User: The target is a DUF2513 domain-containing protein from Pseudomonas.

Target sequence: MKRNMELIRALLTTVEALPDLDATLRPDQLEGYAPEAVTYHMLLLQQAGYLEVTVTEYVGEGLDCIARRLTWDGQAYLATLREPDEQA

Starting antibody Fv, numbered sequentially along each chain: VH: EVQLVESGAEVKKPGSSVKVSCMASGGSSRHLAYSWVRQAPGQGLEWMGGIRTISGTTNYAQKFQGRVTITADASTSTVYMELSSLRSEDTAVYYCARDDGDLEIIPNLDRLAVWGQGTTVTVSS VL: QSALTQPASLSGSPGQSITISCSGSSSDLSYIFPISWYQQHPGKAPKLIIYDDDERPSGVSDRLSGSKSGTTASLTISGLQAEDEADYYCSSLTFSGTLVFGGGTKLTVL

Model: All structures and effects on binding here are computed, not measured, and reflect how a structure prediction model judges the interface.

User: What do heavy E104G, heavy D110N and light L93I do together?

Model: Predicted binding is greatly reduced, so the starting design remains the reference. In it, heavy D110 forms a salt bridge with target R3, while heavy E104 and light L93 only graze the target. Neutral asparagine cannot keep that charge pairing, but the variant has no reliable pose, so the cause is uncertain.

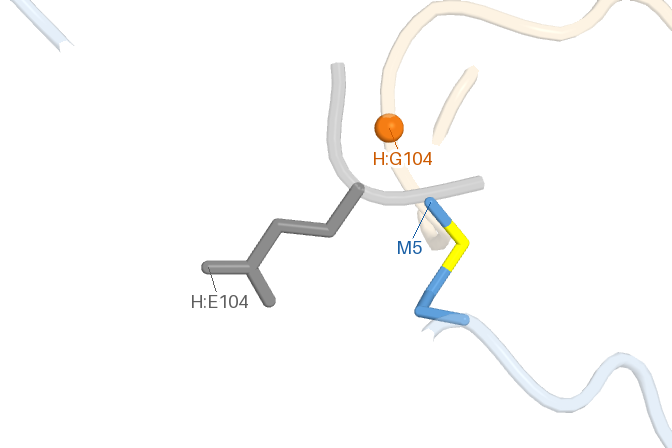
Heavy E104G beside target M5, with the old side chain gray, the new one orange and target residues blue. Only one of the repeated predictions is pictured each time, with dashes for its possible hydrogen bonds; some don't hold up in repeat predictions, and the text doesn't count them.

User: What about heavy I105L?

Model: Predicted binding is improved, and this variant becomes the reference. In CDR-H3, I105 lies against target R3, whereas L105 rests on target Y77 and hydrogen-bonds through its backbone to target Y50. Heavy P107 gains contact with target A48. Heavy H31 loses its hydrogen bond to Y50, and heavy D110 and light D52 lose their salt bridges to R3. Moving one branch point seems to reseat the loop, trading charge pairs for packing.

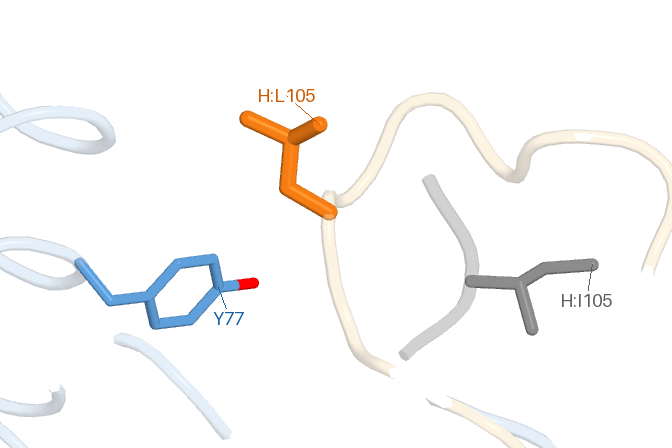
Heavy I105L near target Y77, with the old binder overlaid on the new pose.

User: How do heavy S55Y and I106V fare with light F95L and G97S?

Model: The calculation disfavors them, and the reference stays. Heavy Y55 reaches target Y50 and D73, and light S97 meets target Q47. Heavy V106 keeps target L44 and Y77, adds Y50, and swaps packing on R3 for a backbone hydrogen bond. Light L95 keeps target L43 but exchanges L63 for E57. The pose shifts, separating heavy P107 from target A48 and light Y31 from target E36, so no single replacement can be blamed.

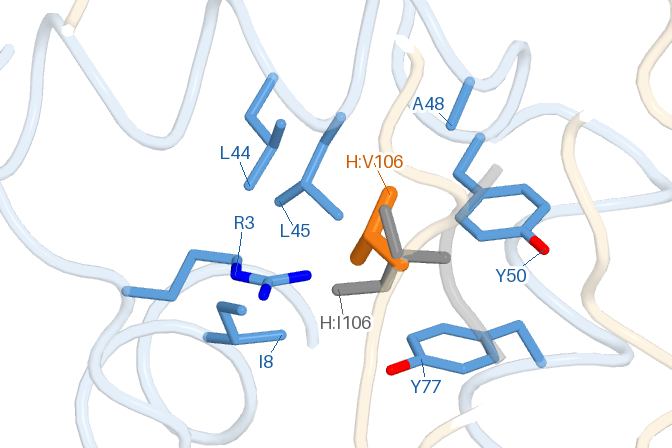
Heavy I106V among target R3, I8, L44, L45, A48, Y50 and Y77.

User: And heavy R52N with light F33L and D52V?

Model: Predicted binding is sharply reduced, and none is kept. Heavy R52 lies across target Q47 and A48 and hydrogen-bonds to the Q47 backbone, but the shorter asparagine hardly reaches them. Light F33 covers target Y40 and L43, while leucine finds no stable contact. Light V52 picks up target M1, but light D54 loses its salt bridge to target K2. Shrinking two side chains that cover the same target helix is a plausible cause.

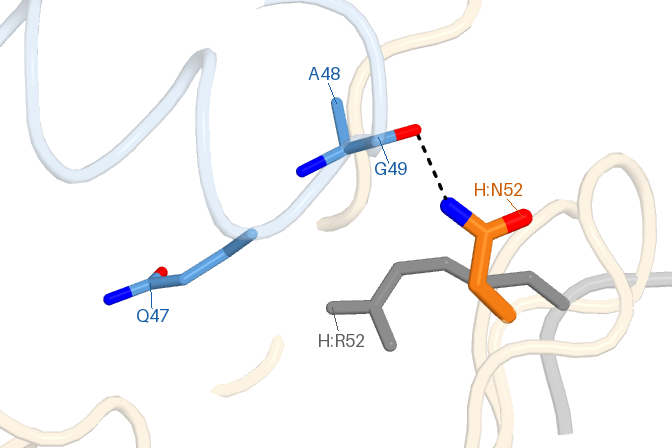
Heavy R52N near target Q47, A48 and G49.

User: What happens with heavy R52F, I54F and N108I plus light L29V?

Model: This set is strongly favored by the calculation, and all four enter the reference. Heavy F52 still covers target Q47 and A48, though without arginine's hydrogen bond. Heavy F54 reaches target Y50 and A76, where isoleucine has no steady partner. Heavy I108 keeps asparagine's contact with target R3 and adds L44. Light position 29 makes no lasting contact either way.

Nearby, heavy H31 settles on target Y77 and heavy S55 engages D73 and the A48 backbone, while heavy P107 leaves A48 and Y50. Broader nonpolar coverage probably helps, although the individual contributions cannot be separated.

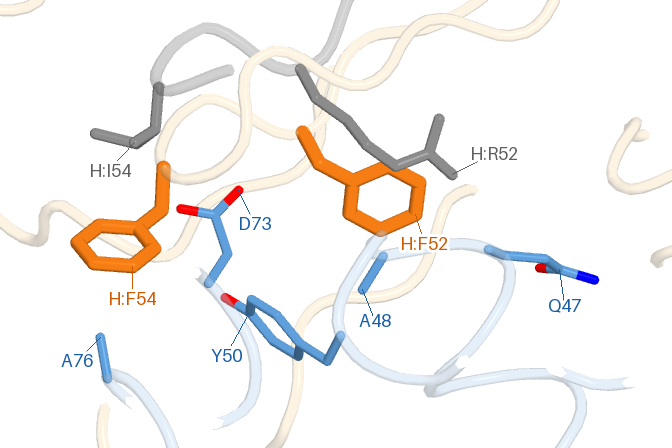
Heavy R52F and I54F with target Q47, A48, Y50, D73 and A76.

User: What does heavy D99P do alone?

Model: It reduces predicted binding and is dropped. In the reference, D99 forms a salt bridge with target R3, and proline has no steady target contact. Heavy L105 also leaves target R3 and M5, and heavy I106 loses its backbone hydrogen bond to R3. New hydrogen bonds elsewhere do not compensate. Both the missing charge and proline's constraint on CDR-H3 may matter.

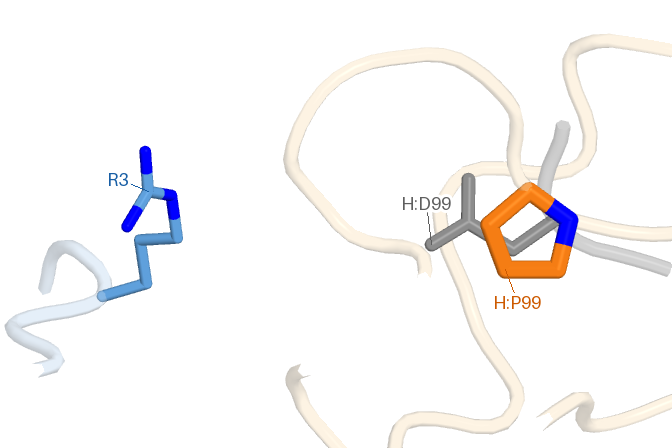
Heavy D99P beside target R3.

User: How about heavy F54W and I106L with light G97I?

Model: The combination is disfavored by the calculation, so the reference holds. Heavy W54 adds target T80 to Y50 and A76, and light I97 meets target Q46 and Q47. Heavy I106 sits among target R3, M5, I8, L44, L45, Y50 and Y77. Leucine retains most of these, including the backbone hydrogen bond, but stops packing on R3 and M5. Light E55 also loses packing on target K2. The pocket may prefer isoleucine's shape, though this variant does not isolate that.

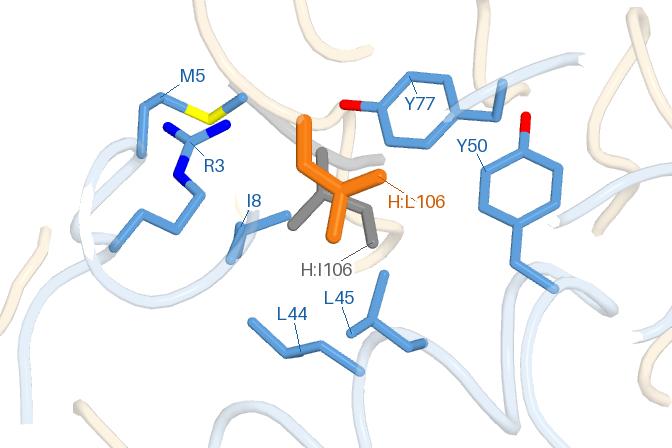
Heavy I106L among target R3, M5, I8, L44, L45, Y50 and Y77.

User: What is the effect of heavy L105V?

Model: Predicted binding is essentially unchanged, and the reference keeps leucine. Both side chains rest on target R3 and M5, so in this pose the smaller one appears sufficient.

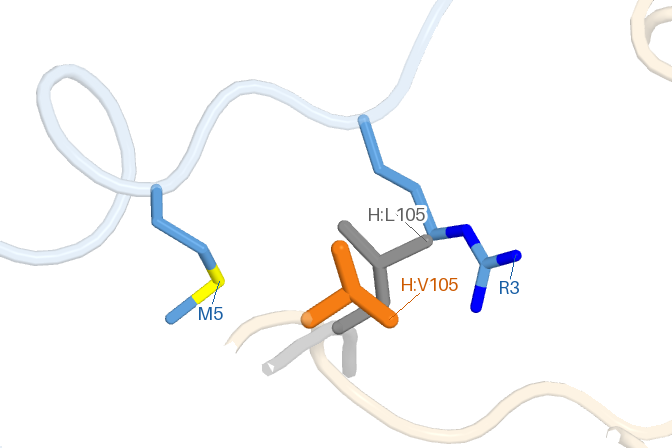
Heavy L105V beside target R3 and M5.

User: And light F95Y?

Model: The calculation shows no clear preference, so phenylalanine stays. Either ring lies against target L43 and L63 from CDR-L3, and the added hydroxyl gains no evident partner.

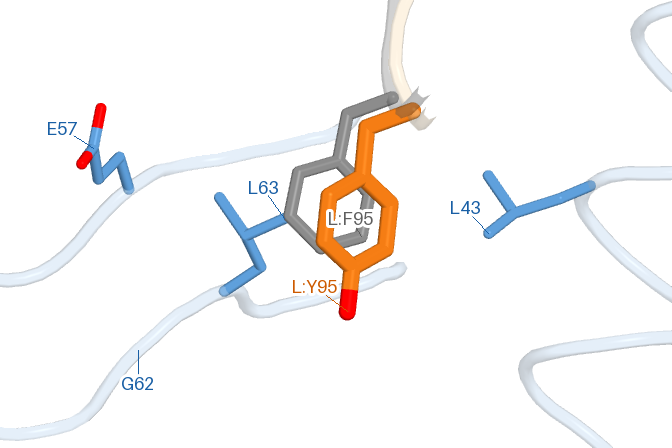
Light F95Y near target L43, E57, G62 and L63.

User: What comes of heavy I106E with light S27T and G97L?

Model: They are heavily disfavored by the calculation and are not kept. Of isoleucine's pocket contacts, heavy E106 retains only target M5. Heavy L105 loses target R3 and M5, and heavy I108 loses L44. Light L97 gains target L43, Q46 and Q47, while light position 27 still only brushes E57. The likeliest explanation is the cost of placing a charged carboxylate in a largely hydrophobic pocket.

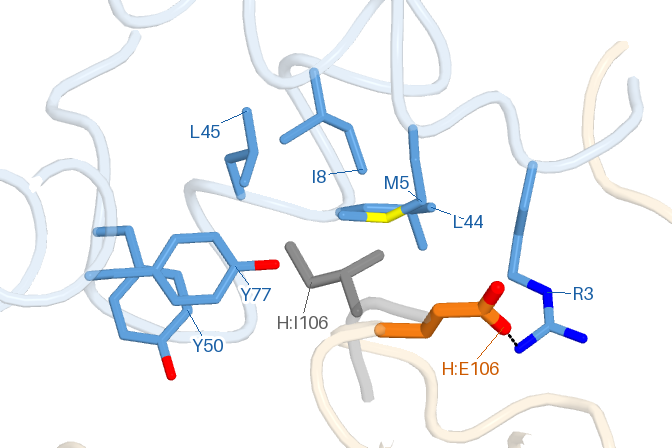
Heavy I106E with target R3, M5, I8, L44, L45, Y50 and Y77.

User: How do heavy E104D, light Y31F and light E55D compare?

Model: Predicted binding stays about level, and the reference stands. Light F31 gives up tyrosine's hydrogen bond and packing with target E36. Light D55 stops packing on target K2 but keeps the salt bridge, and heavy position 104 still only skims target M5. The lost contacts seem dispensable here.

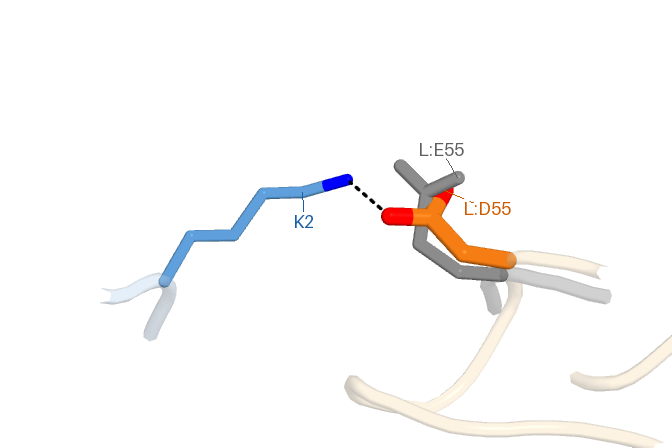
Light E55D beside target K2.

User: What about heavy D99Q with light L93I and G97S?

Model: Predicted binding is reduced, so these are left out. Heavy Q99 hardly meets target R3, and the salt bridge disappears. Light I93 remains marginal, while light S97 gains contact with target Q47. New hydrogen bonds from heavy N59 to Q47 and light I32 to target M1 do not offset the loss. Together with D99P, this suggests that the negative charge at heavy 99 matters.

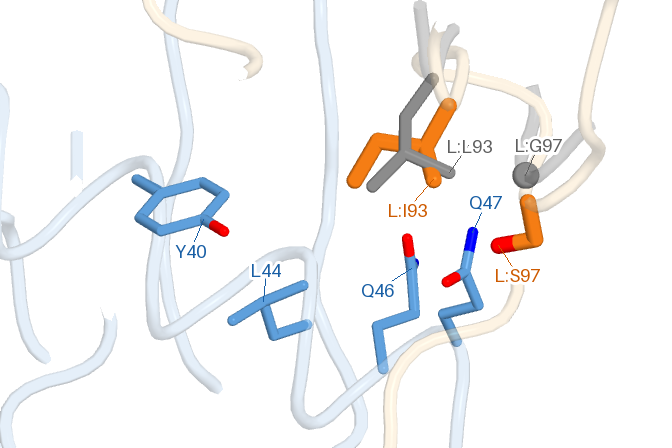
Light L93I and G97S near target Y40, L44, Q46 and Q47.

User: And heavy A113D with light I32L and F95Y?

Model: The calculation rates this variant about equal to the reference, which stays. Heavy position 113 has no steady target contact either way. Light L32 trades isoleucine's packing on target T39 for glancing contacts, and light Y95 again covers target L43 and L63. Heavy N59 gains a hydrogen bond to target Q47 as heavy I106 loses L44, with little net effect.

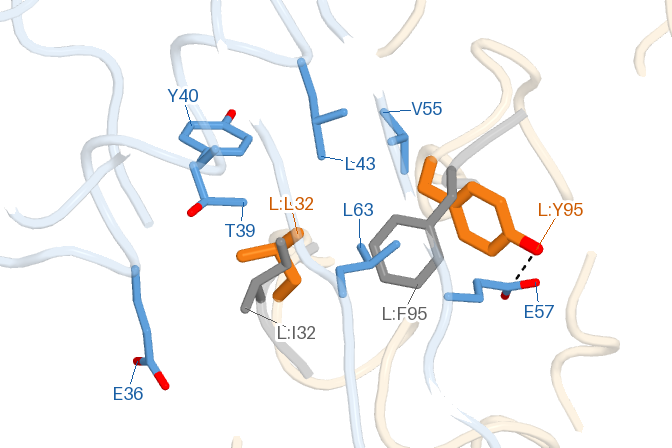
Light F95Y and I32L with target E36, T39, Y40, L43, V55, E57 and L63.

User: What does heavy E104D do by itself?

Model: It leaves predicted binding practically unchanged and is not adopted. Both acids only graze target M5, so shortening this one costs little. Light D28 moves away from the like-charged target E57 without clear benefit.

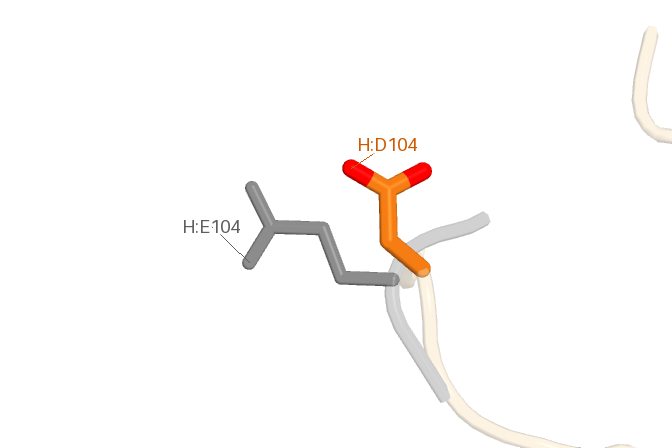
Heavy E104D, with no target residue close enough to draw.

User: How do heavy F52W and T57L fare with light F95M?

Model: Predicted binding is improved, and all three join the reference. Heavy W52 covers target Q47 and A48 with a larger ring, and heavy L57 rests on A48 where threonine lies against G49. Light M95 keeps target L43 and L63, so that contact needs no aromatic ring. Heavy S55 loses its hydrogen bond to A48, and light D28 moves away from target E57. Fuller nonpolar coverage of A48 may explain the gain, but no replacement is isolated.

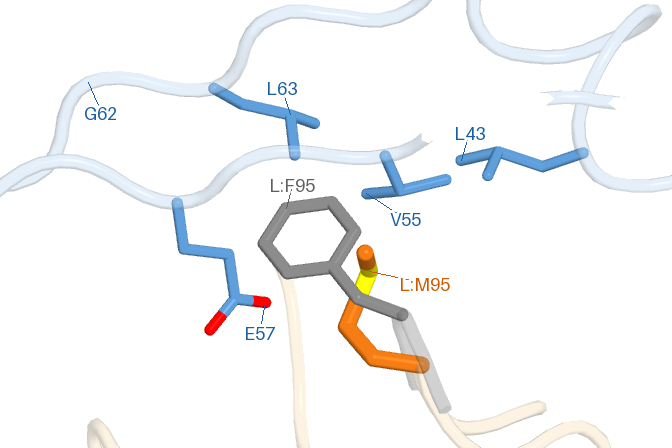
Light F95M near target L43, V55, E57, G62 and L63.

User: Which design comes out best?

Model: That variant does, with a confidently modelled interface and greatly improved predicted binding over the start. It carries heavy R52W, I54F, T57L, I105L and N108I, plus light L29V and F95M.

Final sequence: VH: EVQLVESGAEVKKPGSSVKVSCMASGGSSRHLAYSWVRQAPGQGLEWMGGIWTFSGLTNYAQKFQGRVTITADASTSTVYMELSSLRSEDTAVYYCARDDGDLELIPILDRLAVWGQGTTVTVSS VL: QSALTQPASLSGSPGQSITISCSGSSSDVSYIFPISWYQQHPGKAPKLIIYDDDERPSGVSDRLSGSKSGTTASLTISGLQAEDEADYYCSSLTMSGTLVFGGGTKLTVL

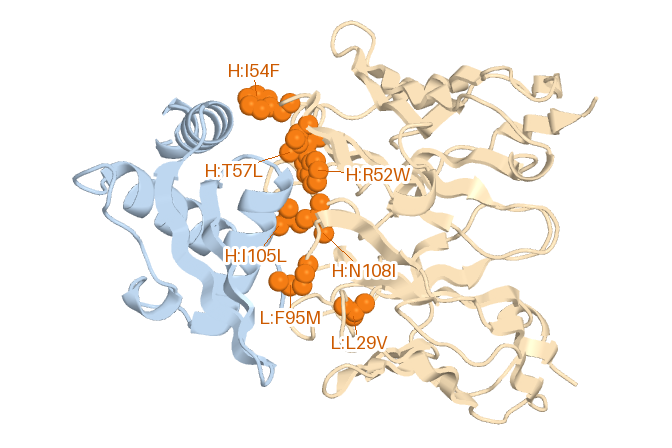
The final complex, with the target pale blue, the binder pale orange and side chains that differ from the start as orange spheres.

User: What does this target want from a binder?

Model: The predictions favor broad nonpolar packing supported by a few charge pairs. Heavy I106 fills the pocket lined by target M5, I8, L45 and Y50, flanked by leucine or valine at heavy 105 and isoleucine at 108. The best designs put aromatics at heavy 52, over target Q47 and A48, and at heavy 54, against A76, with heavy L57 also covering A48. Light F33 covers target Y40 and L43, while light 95 accepts phenylalanine, tyrosine or methionine against L43 and L63. Acids at heavy 99 and light 55 pair with target R3 and K2.

The predictions argue against a charge at heavy 106 and against losing the acid at heavy 99. On evidence from combined replacements only, they also discourage smaller side chains at heavy 52 and light 33. Extra contacts alone are no guide, since every variant that enlarges light G97 gains some yet is disfavored.